# Substitutions in a minibinder against a WGR domain-containing protein

The target is a WGR domain-containing protein from Chromatiaceae, possibly just one domain of it, and the binder is a 79-residue minibinder.

Target sequence: MYSWIQTEKSLYYQAHLIKDLFGDWTLVSSWGSIDARRGRVRTTGVSSYEAGLERIKAIDRRRRQHGYQCVQGLSTSPTGEKRR

Starting binder sequence: SLEELILARALEDFKIAIDAAEEEEIGESIAGILIENGVPPVEGKREARMLMKLYDAGEIDKDKLAELAHEYLKGYRAQ

Backbone model:
């Protein structure tokens, strides 16, 4: 649902909110190298959909600070501007 | 050698996780990489927690975190 790419390092990050089989909200995150085609996945529970969205917004802030741009979900950045 | 390739690949995996994961995901990734390369789960998780303690306290940076995880794996596999 939400995706970020760091083009210079060829890295990606993805986050997805799903409702699991027990009705609990779960944040599924994945990250890795696009060039090496290697990555990892994590699942973690969140207390609500709104709590999950706040985590995703915080992820977006940190990703933008590290030169990622959002390519799906919240908003797309037209450039990978450096942040200090 | 195969052992050198395994260790070089693990080093790359540590660096990718440290650079690409969120802060709360790094420790689990380090443990997972250690376990996937032969460290028993309890020992791998313990080492990852120890390294993350040093990292969170600011005693080591991201480069040193990757180096120390890699050196731990190398030493473990040399036994």
């Amino acid at each position: 649902m939400y995706s970020w790419i760091q083009t210079e390092k060829s890295l990606y990050y993805q986050a997805h909110l799903i409702k699991d089989l027990f009705g609990d909200w779960t944040l599924v995150s994945s990250w890795g190298s696009i060039d090496a085609r290697r990555g990892r996945v994590r699942t973690t529970g969140v207390s609500s959909y709104e709590a999950g969205l706040e985590r995703i917004k915080a992820i977006d802030r940190r990703r933008r600070q590290h030169g990622y741009q959002c390519v799906q979900g919240l908003s797309t950045s037209p450039t990978g501007e450096k942040r200090r | 050698s195969l052992e050198e390739l395994i260790l070089a690949r693990a080093l790359e995996d540590f660096k990718i996780a440290i650079d690409a994961a969120e802060e709360e995901e790094i420790g689990e990734s380090i443990a997972g990489i250690l376990i996937e390369n032969g460290v028993p789960p309890v020992e791998g998780k313990r080492e990852a927690r120890m390294l993350m303690k040093l990292y969170d306290a600011g005693e080591i940076d991201k480069d040193k975190l990757a180096e120390l995880a890699h050196e731990y794996l190398k030493g473990y596999r040399a036994q």

The site centers on target strands carrying Leu11, Tyr13, Trp31, Arg40 and Arg42. A target loop adds Arg38, and helical segments add Lys9, Arg55, Ile59, Arg62 and Arg63. This surface thus mixes aromatic and aliphatic side chains with abundant positive charge. The binder meets it with its first two helices and the loop between them.

All structures and changes in binding described here come from computation, not measurement. Each candidate makes one substitution in the working design, meaning the best binder so far, and is compared with it.

## Candidate 1: Ile33Asp

Swapping in Ile33Asp is predicted to leave the binder far weaker. Ile33, on the binder's second helix, rests against target Arg40; with aspartate, the binder has no reliable modelled placement. An acid near arginine can look attractive, but arginine also has a hydrocarbon stem, which may need a nonpolar neighbor here. Ile33 stays.

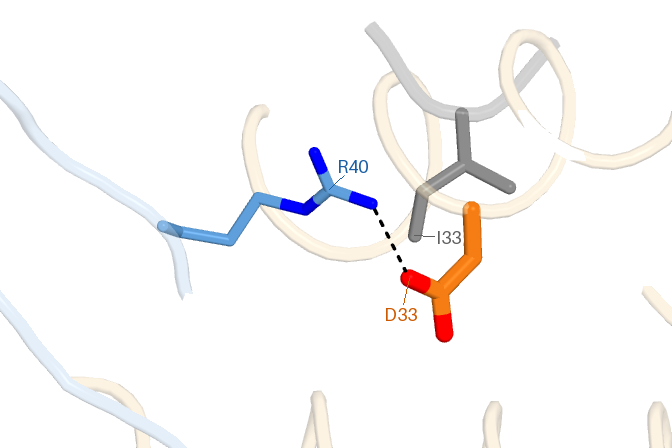
Ile33Asp beside target Arg40, with the old side chain in gray, the new one in orange and the target in blue. Throughout, dashed lines are the polar contacts of just the one model drawn; the description keeps to bonds found in a majority of the models.

## Candidate 2: Glu28Trp

For Glu28Trp, the predicted binding verdict is favorable. Glu28, on the second helix, lies against target Arg42 and forms a salt bridge with it. Tryptophan gives up the charge pair but packs against both Arg42 and target Trp31, so its broad ring plausibly repays the loss.

Nearby, binder Glu24 gains a backbone hydrogen bond with Arg42 and binder Ser29 a hydrogen bond to Trp31, while binder Glu25 stops packing against Arg42. This becomes the working design.

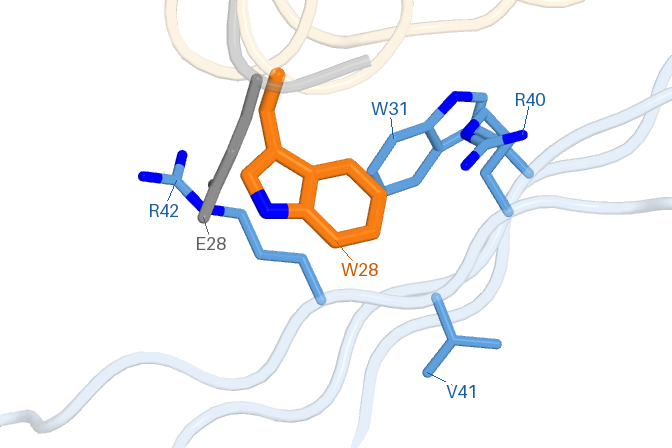
Glu28Trp with target Trp31, Arg40, Val41 and Arg42.

## Candidate 3: Ser29Gln

Modelling Ser29Gln suggests much poorer binding. The binder's Ser29, on the second helix, hydrogen-bonds to target Trp31, whereas the glutamine variant yields no dependable bound arrangement. Glutamine can also form hydrogen bonds, but may be too long for this space. Serine is retained.

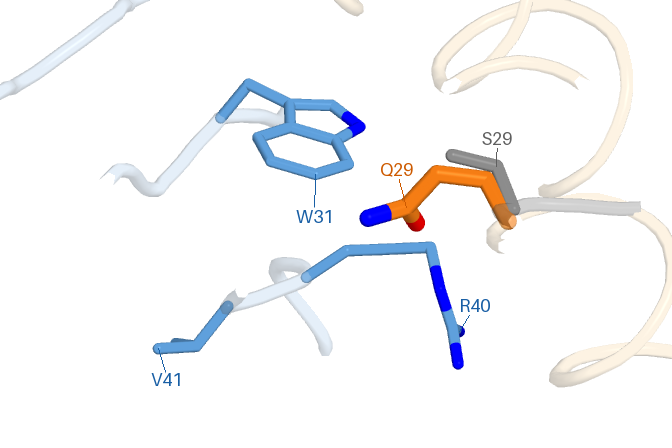
Ser29Gln laid onto the earlier design's pose, with target Trp31, Arg40 and Val41.

## Candidate 4: Gly32Thr

Introducing Gly32Thr is expected to make a stronger binder. Glycine at this second-helix position only grazes target Arg40, while threonine hydrogen-bonds to it. Binder Ala17 also gains a backbone hydrogen bond with target Trp31. A short hydroxyl-bearing side chain seems well sized to meet the arginine, and Thr32 is carried forward.

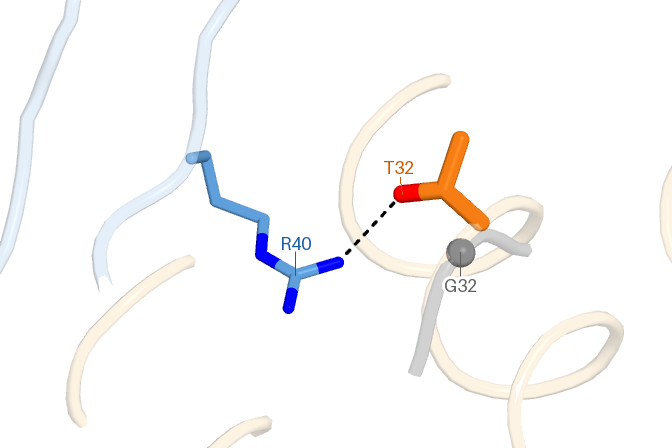
Gly32Thr beside target Arg40.

## Candidate 5: Ala17Gly

Looking at Ala17Gly, the computed verdict is favorable. This first-helix position keeps its backbone hydrogen bond with target Trp31 but loses its packing against target Arg40. Binder Ser29 now lies against that arginine, and binder Trp28 hydrogen-bonds to the backbone of target Val41. Glycine usually costs helix stability, but removing a methyl group may let the neighbors settle better. Gly17 joins the working design.

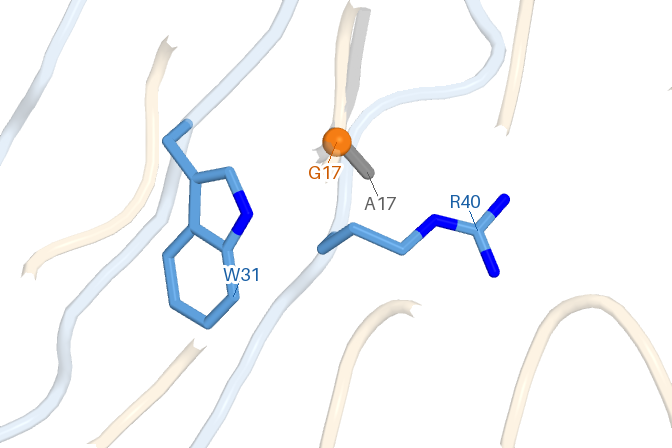
Ala17Gly with target Trp31 and Arg40.

## Candidate 6: Asp19Phe

Evaluating Asp19Phe suggests far poorer predicted binding. Asp19, on the first helix, forms a salt bridge with target Lys9 and packs against target Leu11. Phenylalanine merely brushes Leu11 and target Tyr68. Hydrogen bonds also disappear between binder Gly17, Glu25 and Trp28 and target Trp31, Ser29 and Val41, respectively. Besides removing a charge pair, the ring apparently disturbs the wider fit, and it is not kept.

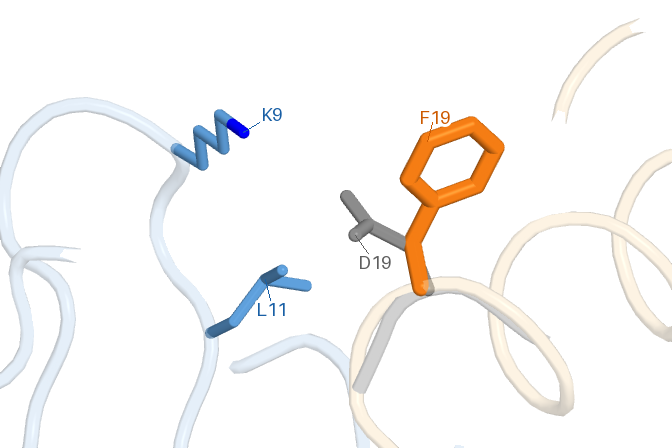
Asp19Phe with target Lys9 and Leu11.

## Candidate 7: Asp19Glu

Swapping in Asp19Glu is predicted to leave an about equally good binder. Glutamate preserves the salt bridge with target Lys9 but loses the packing against target Leu11, which suggests that charge matters more here than that nonpolar contact. With no clear gain, the working design keeps Asp19.

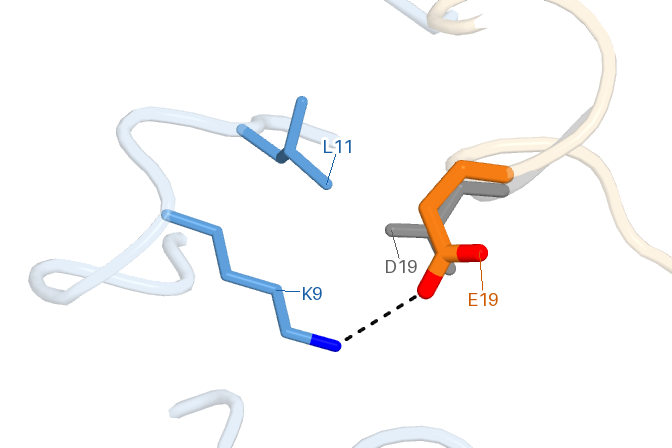
Asp19Glu with target Lys9 and Leu11.

## Candidate 8: Glu24Asp

For Glu24Asp, the modelled binding verdict is neutral. This second-helix position retains its backbone hydrogen bond with target Arg42 and adds a salt bridge to target Arg55, while binder Asp19 loses its packing against target Leu11. An extra charge pair need not help, perhaps because both partners must shed some water to form it. Glu24 remains.

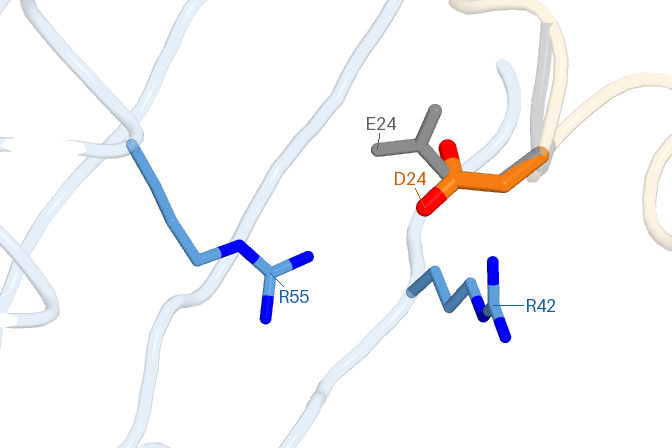
Glu24Asp with target Arg42 and Arg55.

## Candidate 9: Glu12Asp

Modelling Glu12Asp points to much poorer binding. Glu12, on the first helix, pairs with target Arg38 in the starting design, but has no persistent target contact in the working design, and neither does aspartate. Binder Asp19 loses its packing against target Leu11, a loss tolerated in the previous two candidates. The contacts therefore do not explain this result. Glu12 stays.

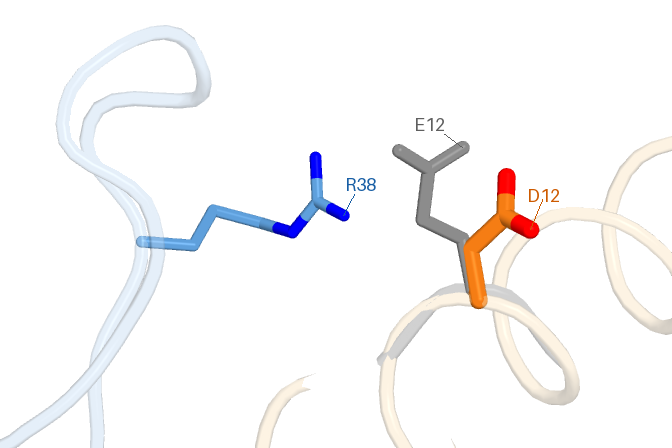
Glu12Asp with target Arg38.

## Candidate 10: Arg9Ile

Introducing Arg9Ile is expected to weaken binding greatly. Arg9, on the binder's first helix, lies against target Arg38 despite their like charges. Isoleucine removes that apparent repulsion but hardly reaches Arg38, and the hydrogen bonds from binder Gly17, Glu25 and Trp28 to target Trp31, Ser29 and Val41 are lost. The long arginine may help seat the binder, and it is retained.

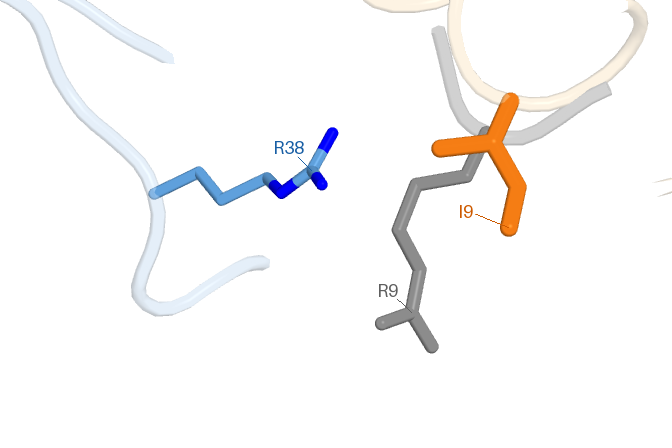
Arg9Ile beside target Arg38.

## Candidate 11: Glu25Leu

Looking at Glu25Leu, the predicted verdict is strongly unfavorable. Glu25, on the second helix, hydrogen-bonds to the target's Tyr13 and Ser29 and packs against its Tyr13 and Trp31. With leucine, no convincing complex emerges. Leucine offers nonpolar surface but no side-chain hydrogen bonds, so the carboxylate is probably an important anchor. The working design is unchanged.

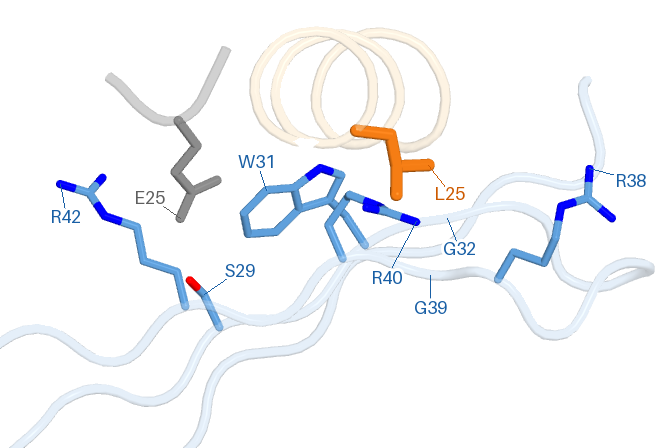
Glu25Leu laid onto the earlier design's pose, with target residues including Ser29, Trp31 and Arg42.

## Candidate 12: Thr32Gly

Evaluating Thr32Gly suggests far poorer computed binding. Restoring the original glycine trades the hydrogen bond to target Arg40 for a glancing contact, and binder Ser29 stops packing against that arginine. The reversal supports the value of threonine now that Gly17 is also present, and Thr32 stays.

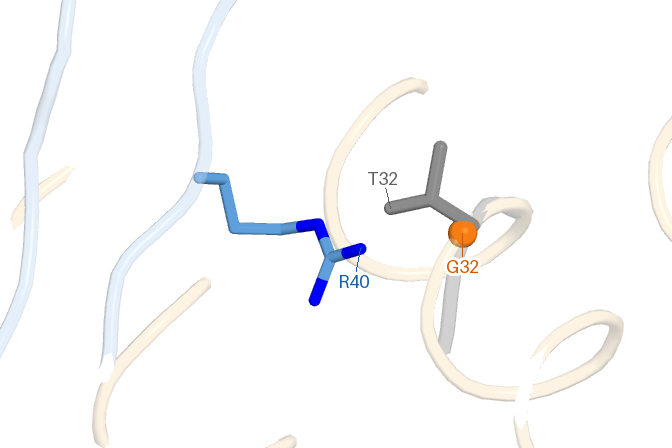
Thr32Gly beside target Arg40.

## Candidate 13: Glu36Tyr

Swapping in Glu36Tyr is predicted to leave a weaker binder. Glu36, on the second helix, forms a salt bridge with target Arg40, whereas tyrosine only skims target Arg38. Binder Arg9 and Ser29 also lose their packing against Arg38 and Arg40, respectively. The neutral ring seems to offer little in return for the charge, so Glu36 is kept.

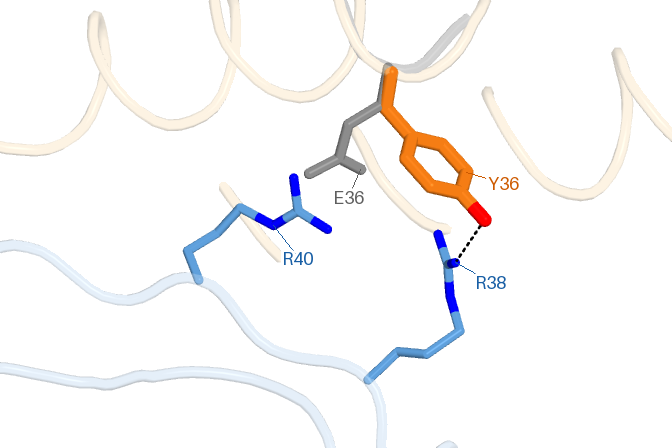
Glu36Tyr with target Arg38 and Arg40.

## Candidate 14: Ile33Val

For Ile33Val, the computed binding verdict is strongly unfavorable. Valine is just one carbon smaller, yet scarcely reaches target Arg40. Binder Ser29 loses its packing there too, and binder Gly17 and Trp28 lose their hydrogen bonds with target Trp31 and Val41. Taken with Ile33Asp, this suggests a need for reach as well as nonpolar character. Isoleucine remains.

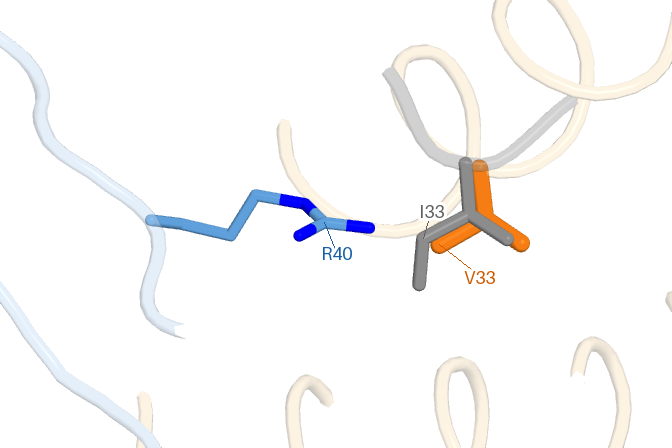
Ile33Val beside target Arg40.

## Candidate 15: Thr32Tyr

Modelling Thr32Tyr suggests much poorer binding. Tyrosine loses threonine's hydrogen bond to target Arg40 and finds no lasting partner. Binder Asp13 gains a salt bridge with Arg40, but binder Ser29 no longer packs there, and binder Trp28 loses its bond to target Val41. A hydroxyl apparently helps only at a suitable distance from the helix. Thr32 is retained.

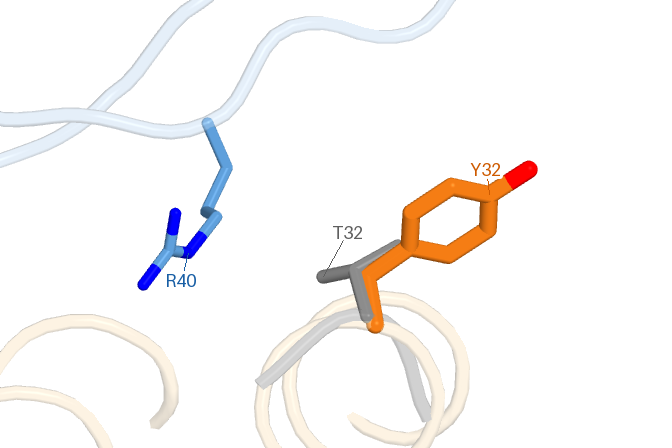
Thr32Tyr beside target Arg40.

## Candidate 16: Asp19Val

Introducing Asp19Val is expected to weaken binding. Valine keeps the packing against target Leu11 but cannot pair with target Lys9. Binder Glu12 and Ile16 gain packing against target Arg38, with Glu12 also forming a salt bridge, while binder Glu24, Trp28 and Ser29 lose hydrogen bonds with target Arg42, Val41 and Trp31. All three replacements of Asp19 are consistent with a preference for negative charge, and aspartate stays.

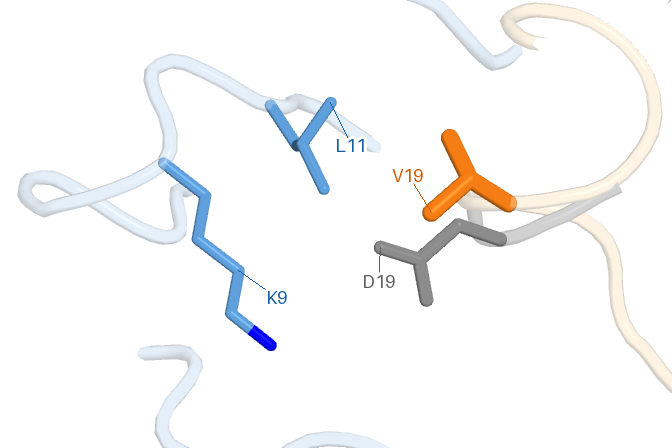
Asp19Val with target Lys9 and Leu11.

## The resulting design

The best design overall is candidate 5, carrying Ala17Gly + Glu28Trp + Gly32Thr. It is predicted to bind far better than the starting design, and its interface is modelled with confidence.

Final binder sequence: SLEELILARALEDFKIGIDAAEEEEIGWSIATILIENGVPPVEGKREARMLMKLYDAGEIDKDKLAELAHEYLKGYRAQ

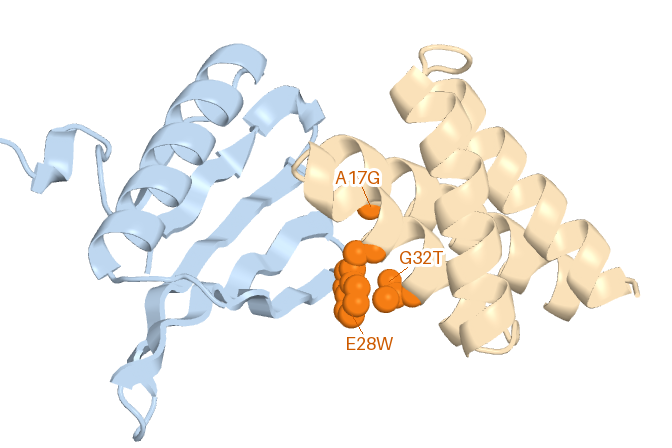
The whole final complex, with the target in pale blue, the binder in pale orange and the side chains changed by Ala17Gly + Glu28Trp + Gly32Thr as orange spheres.

## What this target wants from a binder

Around target Tyr13, Trp31 and Arg42, the predictions favor a hydrogen-bonding glutamate at binder position 25, a broad tryptophan ring at 28 and a small polar serine at 29. Around target Arg40, they favor glycine over alanine at binder position 17, a short hydroxyl-bearing threonine at 32, the full reach of isoleucine at 33 and an acid at 36.

On the binder's first helix, they favor either acid at position 19, facing target Lys9, and keeping Arg9 and Glu12, although the role of Glu12 is unexplained. Binder Asp13, Ile16, Ala20, Ala21 and Glu22 also carry the modelled interface, with Glu22 pairing with target Arg62 and Arg63, but alternatives there are untested.

The predictions disfavor removing the acids at binder positions 19, 25 and 36, placing bulky side chains at 29 or 32, and shortening the side chain at 33. They also give no automatic reward for more salt bridges on this positively charged surface: charge appears to help where the side chain's length and shape fit as well.